User: The target is an integrase from Vibrio, possibly a single domain of it. The site is a helical surface near the start of the chain, with its neighboring loops.

Target sequence: MNDTDIEFEHIMLEIQALRWPMVERFILSYFCFAHGYVTKSGKPDWQQARERCPRSTRVSSTRHAELEPLVPIDTIVGELKRYHRDGELTPRTTRRIIDGLLHYAVITQQEKQQLHQLGLKQAMPASWYHSQEKNPYARFERADIHLVP

Starting minibinder, 63 residues: DPVSPESRRRLARLERRVAKAPKLRRYSAYKLRRLRRGAGQFSNEDFLAALDLLASGVEEANA

Predicted complex (target, then binder):
Amino acid sequence: MNDTDIEFEHIMLEIQALRWPMVERFILSYFCFAHGYVTKSGKPDWQQARERCPRSTRVSSTRHAELEPLVPIDTIVGELKRYHRDGELTPRTTRRIIDGLLHYAVITQQEKQQLHQLGLKQAMPASWYHSQEKNPYARFERADIHLVP
Amino acid sequence: DPVSPESRRRLARLERRVAKAPKLRRYSAYKLRRLRRGAGQFSNEDFLAALDLLASGVEEANA
Repeated sequence: MNDTDIEFEHIMLEIQALRWPMVERFILSYFCFAHGYVTKSGKPDWQQARERCPRSTRVSSTRHAELEPLVPIDTIVGELKRYHRDGELTPRTTRRIIDGLLHYAVITQQEKQQLHQLGLKQAMPASWYHSQEKNPYARFERADIHLVP
Repeated sequence: DPVSPESRRRLARLERRVAKAPKLRRYSAYKLRRLRRGAGQFSNEDFLAALDLLASGVEEANA
């Protein structure tokens, strides 16, 4: 069992205990482990995330850019809560939701301000919540944020 | 403090085992330190569940 799998199992323990703020905390570390953004001592390394995550076509230097989740983290937790309330939250569906939605990108401060001006600081577009596909890029598309492949 | 002295001793034993084995530090040292720092946020039962998870990961990494 690798570091990513251990962290996932910890998320499941916290869900079973209904400790949702802790679920959010472990989702953050799960991201770092899943992508290998880890120090030599084995801790999450958000500086590596800033340097190695996909970046907007408008970013010239990651030093002055913002590391932004594609889907707000509390929205991801909200999806887990909804599935749990509906009796649909299993280890498999939990992993699928997290892996499908949990992504970061580096964007400009202006692009982050554009998200705020669109009312998308802490939420996905309203249509996203009723969509079947749950497109993780929906906020970025509305703000005209394009990522380098 | 809801976490018993026995449960804290179990954590300490696992920490010492991991410290002696460089191969195991990558899998466990950070997570064990995180568990120690957060111990006051757990019931004793939840602390032991988290500790058992980490112990099983150490056993698998050691195999």

What does the binder swap A50I do?

Reply: All structures and binding effects here are computed, not measured. A50, in binder helix 3, grazes target H10 and L13. The mutant ranks about level with the start, which remains the template, the best design so far. Isoleucine rests against both residues, but losses elsewhere, including binder R34's hydrogen bond to target S29, may offset that.

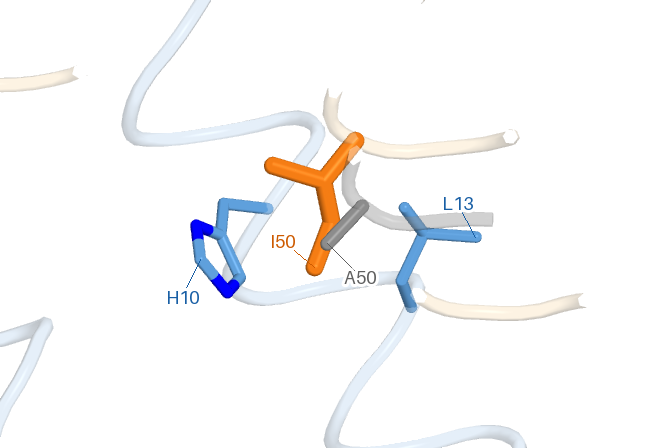
A50I beside target H10 and L13, with the old side chain gray, the new one orange and target residues blue. Dashes in these pictures mark polar contacts in a single prediction; some don't hold up in repeat predictions, and the text doesn't count them.

User: What about Y30F/E60W?

Reply: Y30, in helix 2, lies against target F33, G42, K43 and P44, while E60, in helix 3, hydrogen-bonds to the backbone of target M1. This mutant is predicted to bind worse. Its pose is uncertain, and either swap could be responsible.

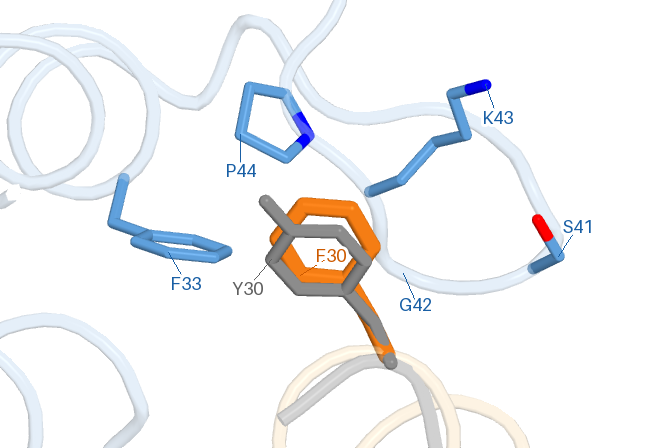
Y30F, laid onto the template's pose, with target F33, S41, G42, K43 and P44.

User: And A49K?

Reply: A49, in helix 3, only brushes target L13. Predicted binding is essentially unchanged, so alanine stays. The lysine cannot be placed reliably, leaving its contacts unknown.

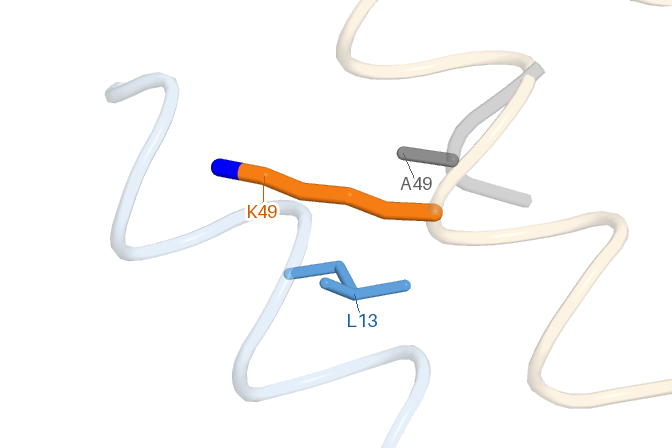
A49K beside target L13.

User: How does F42M/A50I fare?

Reply: Binder loop residue F42 lightly touches target E14 and R19, as A50 does target H10 and L13. The pair ranks higher and becomes the template. M42 has no lasting target contact, I50 meets target H10, and binder K31 reaches target F33. Since A50I alone makes little difference, the gain probably involves F42M, alone or in combination, though the contacts don't explain how.

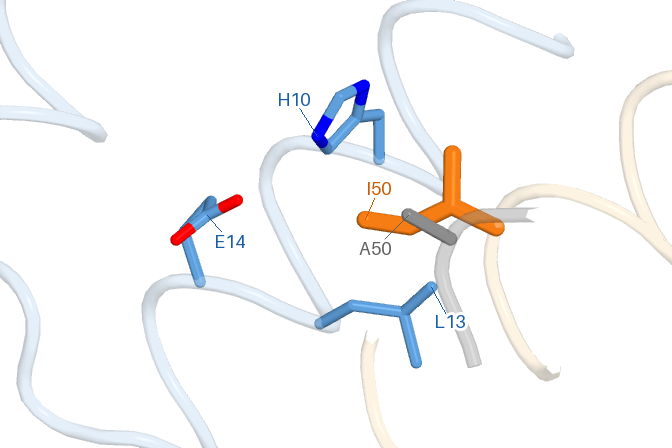
A50I with target H10, L13 and E14.

User: What happens with D46H?

Reply: D46, in helix 3, forms a salt bridge with target R19. Predicted binding is far stronger, and H46 joins the template. Histidine sits against target L13, E14 and R19 and hydrogen-bonds to E14, while binder Q41 gains a backbone hydrogen bond to R19. The polar ring probably suits this mixed greasy and charged patch, and removing a negative charge near E14 may also help.

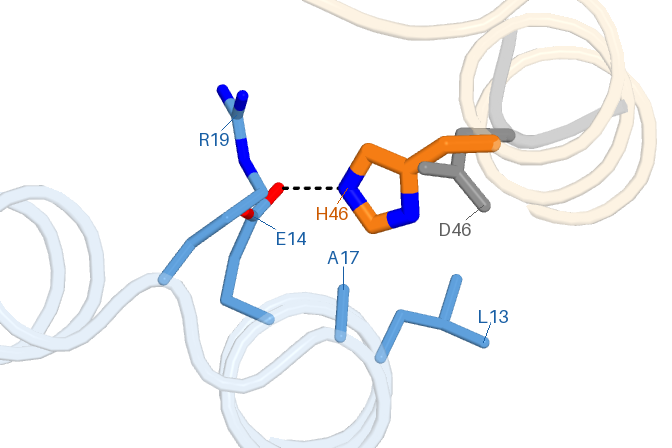
D46H among target L13, E14, A17 and R19.

User: What of R25P/Q41E?

Reply: Both are binder loop positions: R25 has no consistent target contact, and Q41 has that backbone bond to target R19. The ranking hardly moves, and the template stays. P25 finds no steady partner either, and E41 keeps the bond, presumably because it needs no particular side chain.

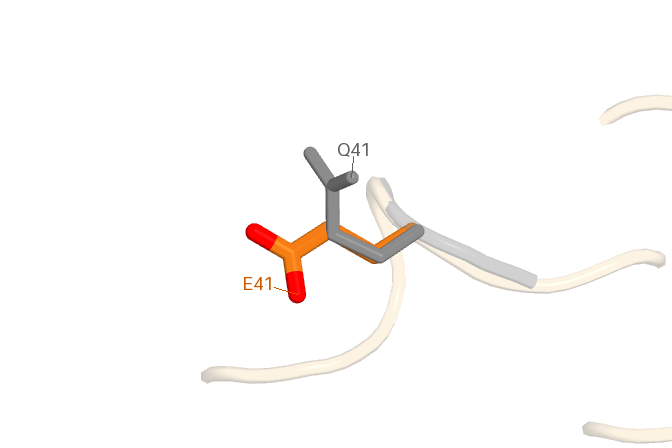
Q41E, with no target residue close enough to draw.

User: And A49I/L53M?

Reply: In helix 3, A49 touches target L13, and L53 nestles among target M1, I6, E9, H10 and L13. The mutant is expected to be a much weaker binder. I49 still meets L13, but M53 keeps only E9, and binder H46 loses its packing against target E14 and R19. Methionine may fit poorly, or isoleucine may displace the helix; the two effects aren't separated.

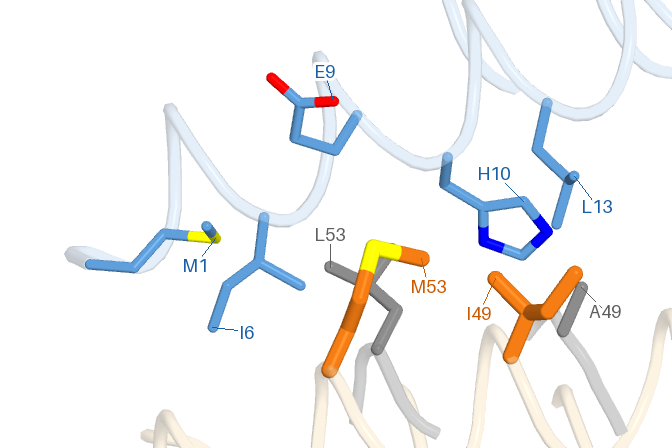
A49I/L53M with target M1, I6, E9, H10 and L13.

User: How about R25K/H46N?

Reply: Binder R25 has no steady partner, whereas H46 engages target L13, E14 and R19. This pair ranks far lower. K25 remains unengaged, and N46 merely skims target A17 and R19, without the hydrogen bond to E14. Losing the ring is the likelier cause, although that swap isn't tested alone.

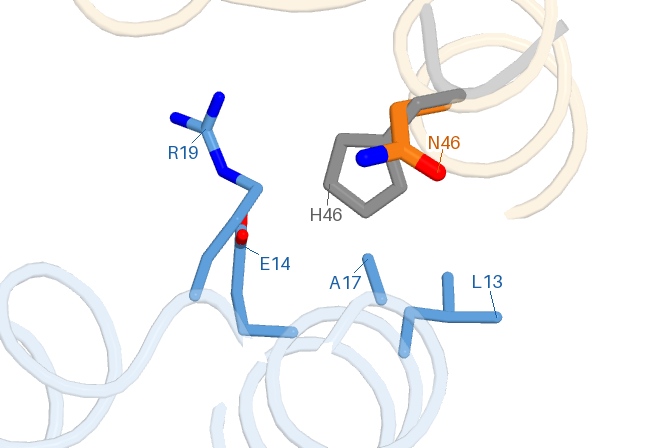
H46N near target L13, E14, A17 and R19.

User: What does I50V do?

Reply: I50 leans on target H10. The mutant is predicted to bind about equally well, and the template keeps isoleucine. Valine holds the same contact, suggesting that the extra carbon contributes little.

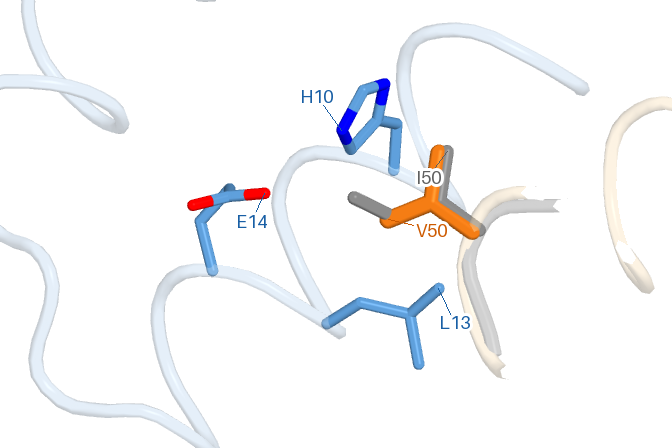
I50V with target H10, L13 and E14.

User: And S28F?

Reply: S28, in helix 2, makes no stable contact with the target. The swap is expected to enhance affinity and enters the template. F28 settles against target I6, and binder Y27 gains contact with I6 and hydrogen bonds to target E7. Meanwhile, binder K31 leaves I6, and binder R34 loses its salt bridge to E7. Covering the hydrophobic I6 with aromatic rings plausibly outweighs those losses.

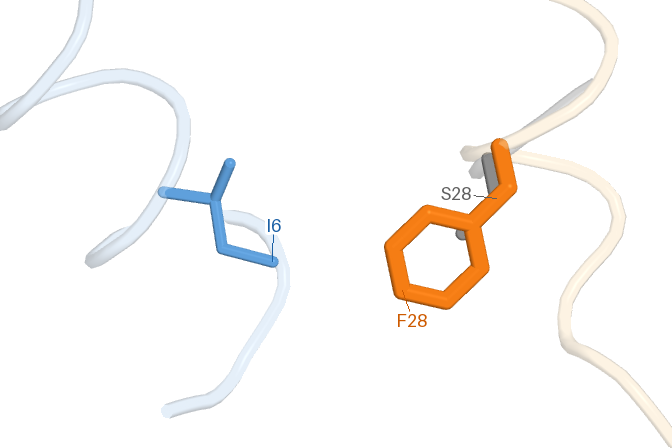
S28F beside target I6.

User: What about E60F?

Reply: E60 hydrogen-bonds to the backbone of target M1. Predicted binding is weaker. Phenylalanine scarcely reaches M1, and its side chain cannot form that bond, which may explain the drop. A salt bridge that binder R25 makes with target D3 in this template also disappears.

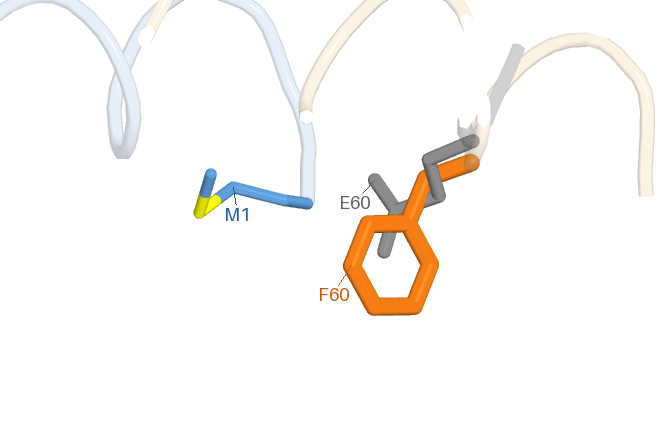
E60F beside target M1.

User: How does Y30V/L53V compare?

Reply: Y30 covers target F33 and the G42 to P44 stretch of loop, and L53 contacts target I6, E9, H10 and L13. The mutant is predicted to bind far worse. No reliable pose emerges, but the shorter valines may leave one or both patches underfilled.

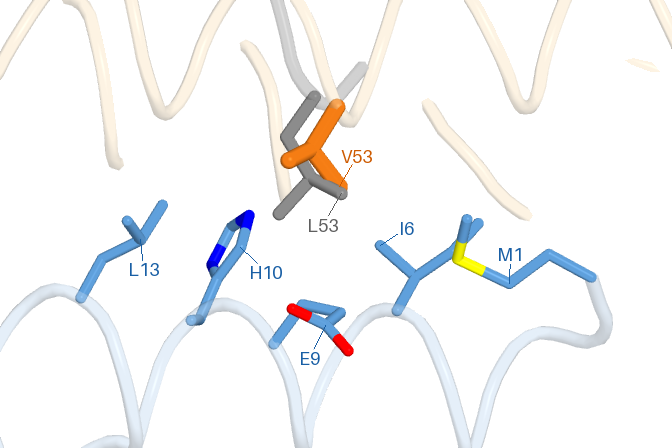
L53V with target M1, I6, E9, H10 and L13.

User: And R26K?

Reply: R26, in helix 2, touches target S41 and hydrogen-bonds to the backbone of target K40. Expected affinity is about the same, so the template stands. Lysine keeps only the S41 contact, which suggests the hydrogen bond matters little.

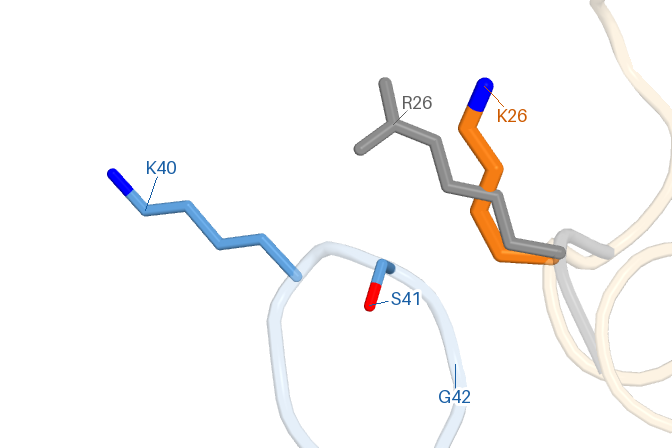
R26K near target K40, S41 and G42.

User: What happens with R34M?

Reply: R34, in helix 2, rests on target F26. The swap is expected to reduce affinity sharply. Methionine holds no steady target contact, and binder R25 and R26 lose their contacts with target D3 and S41, respectively. Arginine's reach or charge may help seat the helix, though its single contact doesn't fully explain so large an effect.

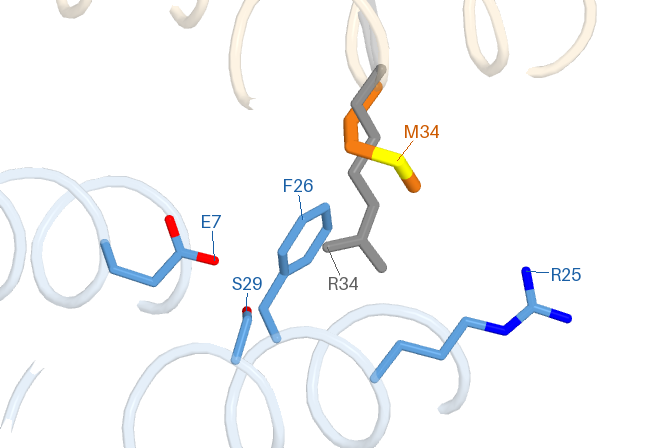
R34M with target E7, R25, F26 and S29.

User: What about R26M?

Reply: Binder R26 contacts target S41 and the K40 backbone. This mutant ranks alongside the template, which keeps arginine. Like lysine, methionine retains just S41, so positive charge also seems dispensable here.

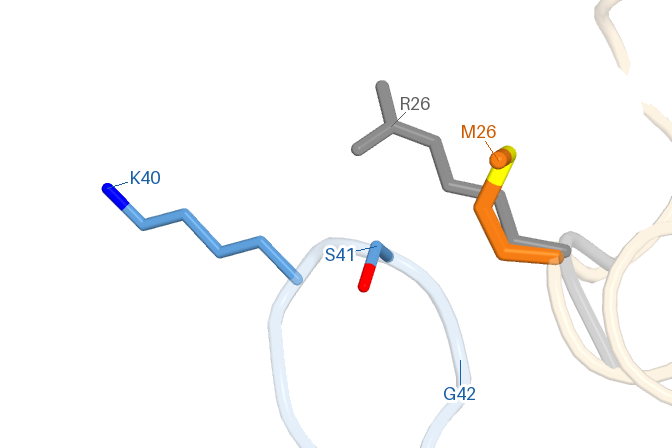
R26M near target K40, S41 and G42.

User: And Y30L?

Reply: Y30 spans target F33, G42, K43 and P44. The mutant ranks lower. Leucine reaches only K43, probably because it lacks the broad, flat ring that bridges the target's helix and loop.

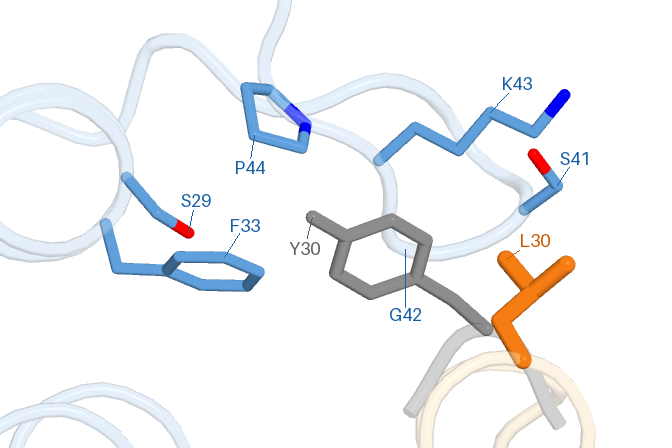
Y30L with target S29, F33, S41, G42, K43 and P44.

User: Which design ranks highest overall?

Reply: The template carrying S28F/F42M/D46H/A50I. It is predicted to bind far better than the start, with a confidently modelled interface.

Its sequence: DPVSPESRRRLARLERRVAKAPKLRRYFAYKLRRLRRGAGQMSNEHFLAILDLLASGVEEANA

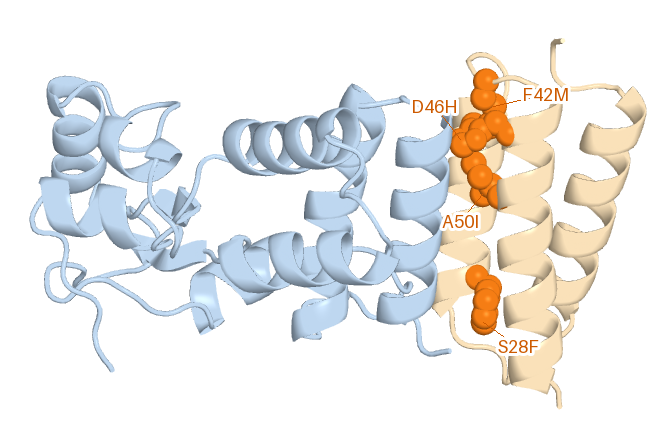
The final complex, with the target pale blue, the binder pale orange and side chains that differ from the start as orange spheres.

User: What does this target want from a binder?

Reply: The predictions favor two helices that combine close packing with polar contacts. On binder helix 2, they favor tyrosine at 30 across target F33 and the nearby loop, an aromatic ring at 28 joining Y27 over target I6, and arginine at 34 against target F26. On helix 3, they favor histidine at 46 for target L13, E14 and R19, and glutamate at 60 for the target M1 backbone. Leucine at 53 and methionine at loop position 42 also look preferable, though that evidence comes from paired swaps.

Binder position 26 tolerates lysine or methionine, and 50 accepts valine. The swaps to avoid, by these predictions, are those that shrink the coverage at 30, 46 or 53, or trade the charged side chains at 34 and 60 for hydrophobic ones.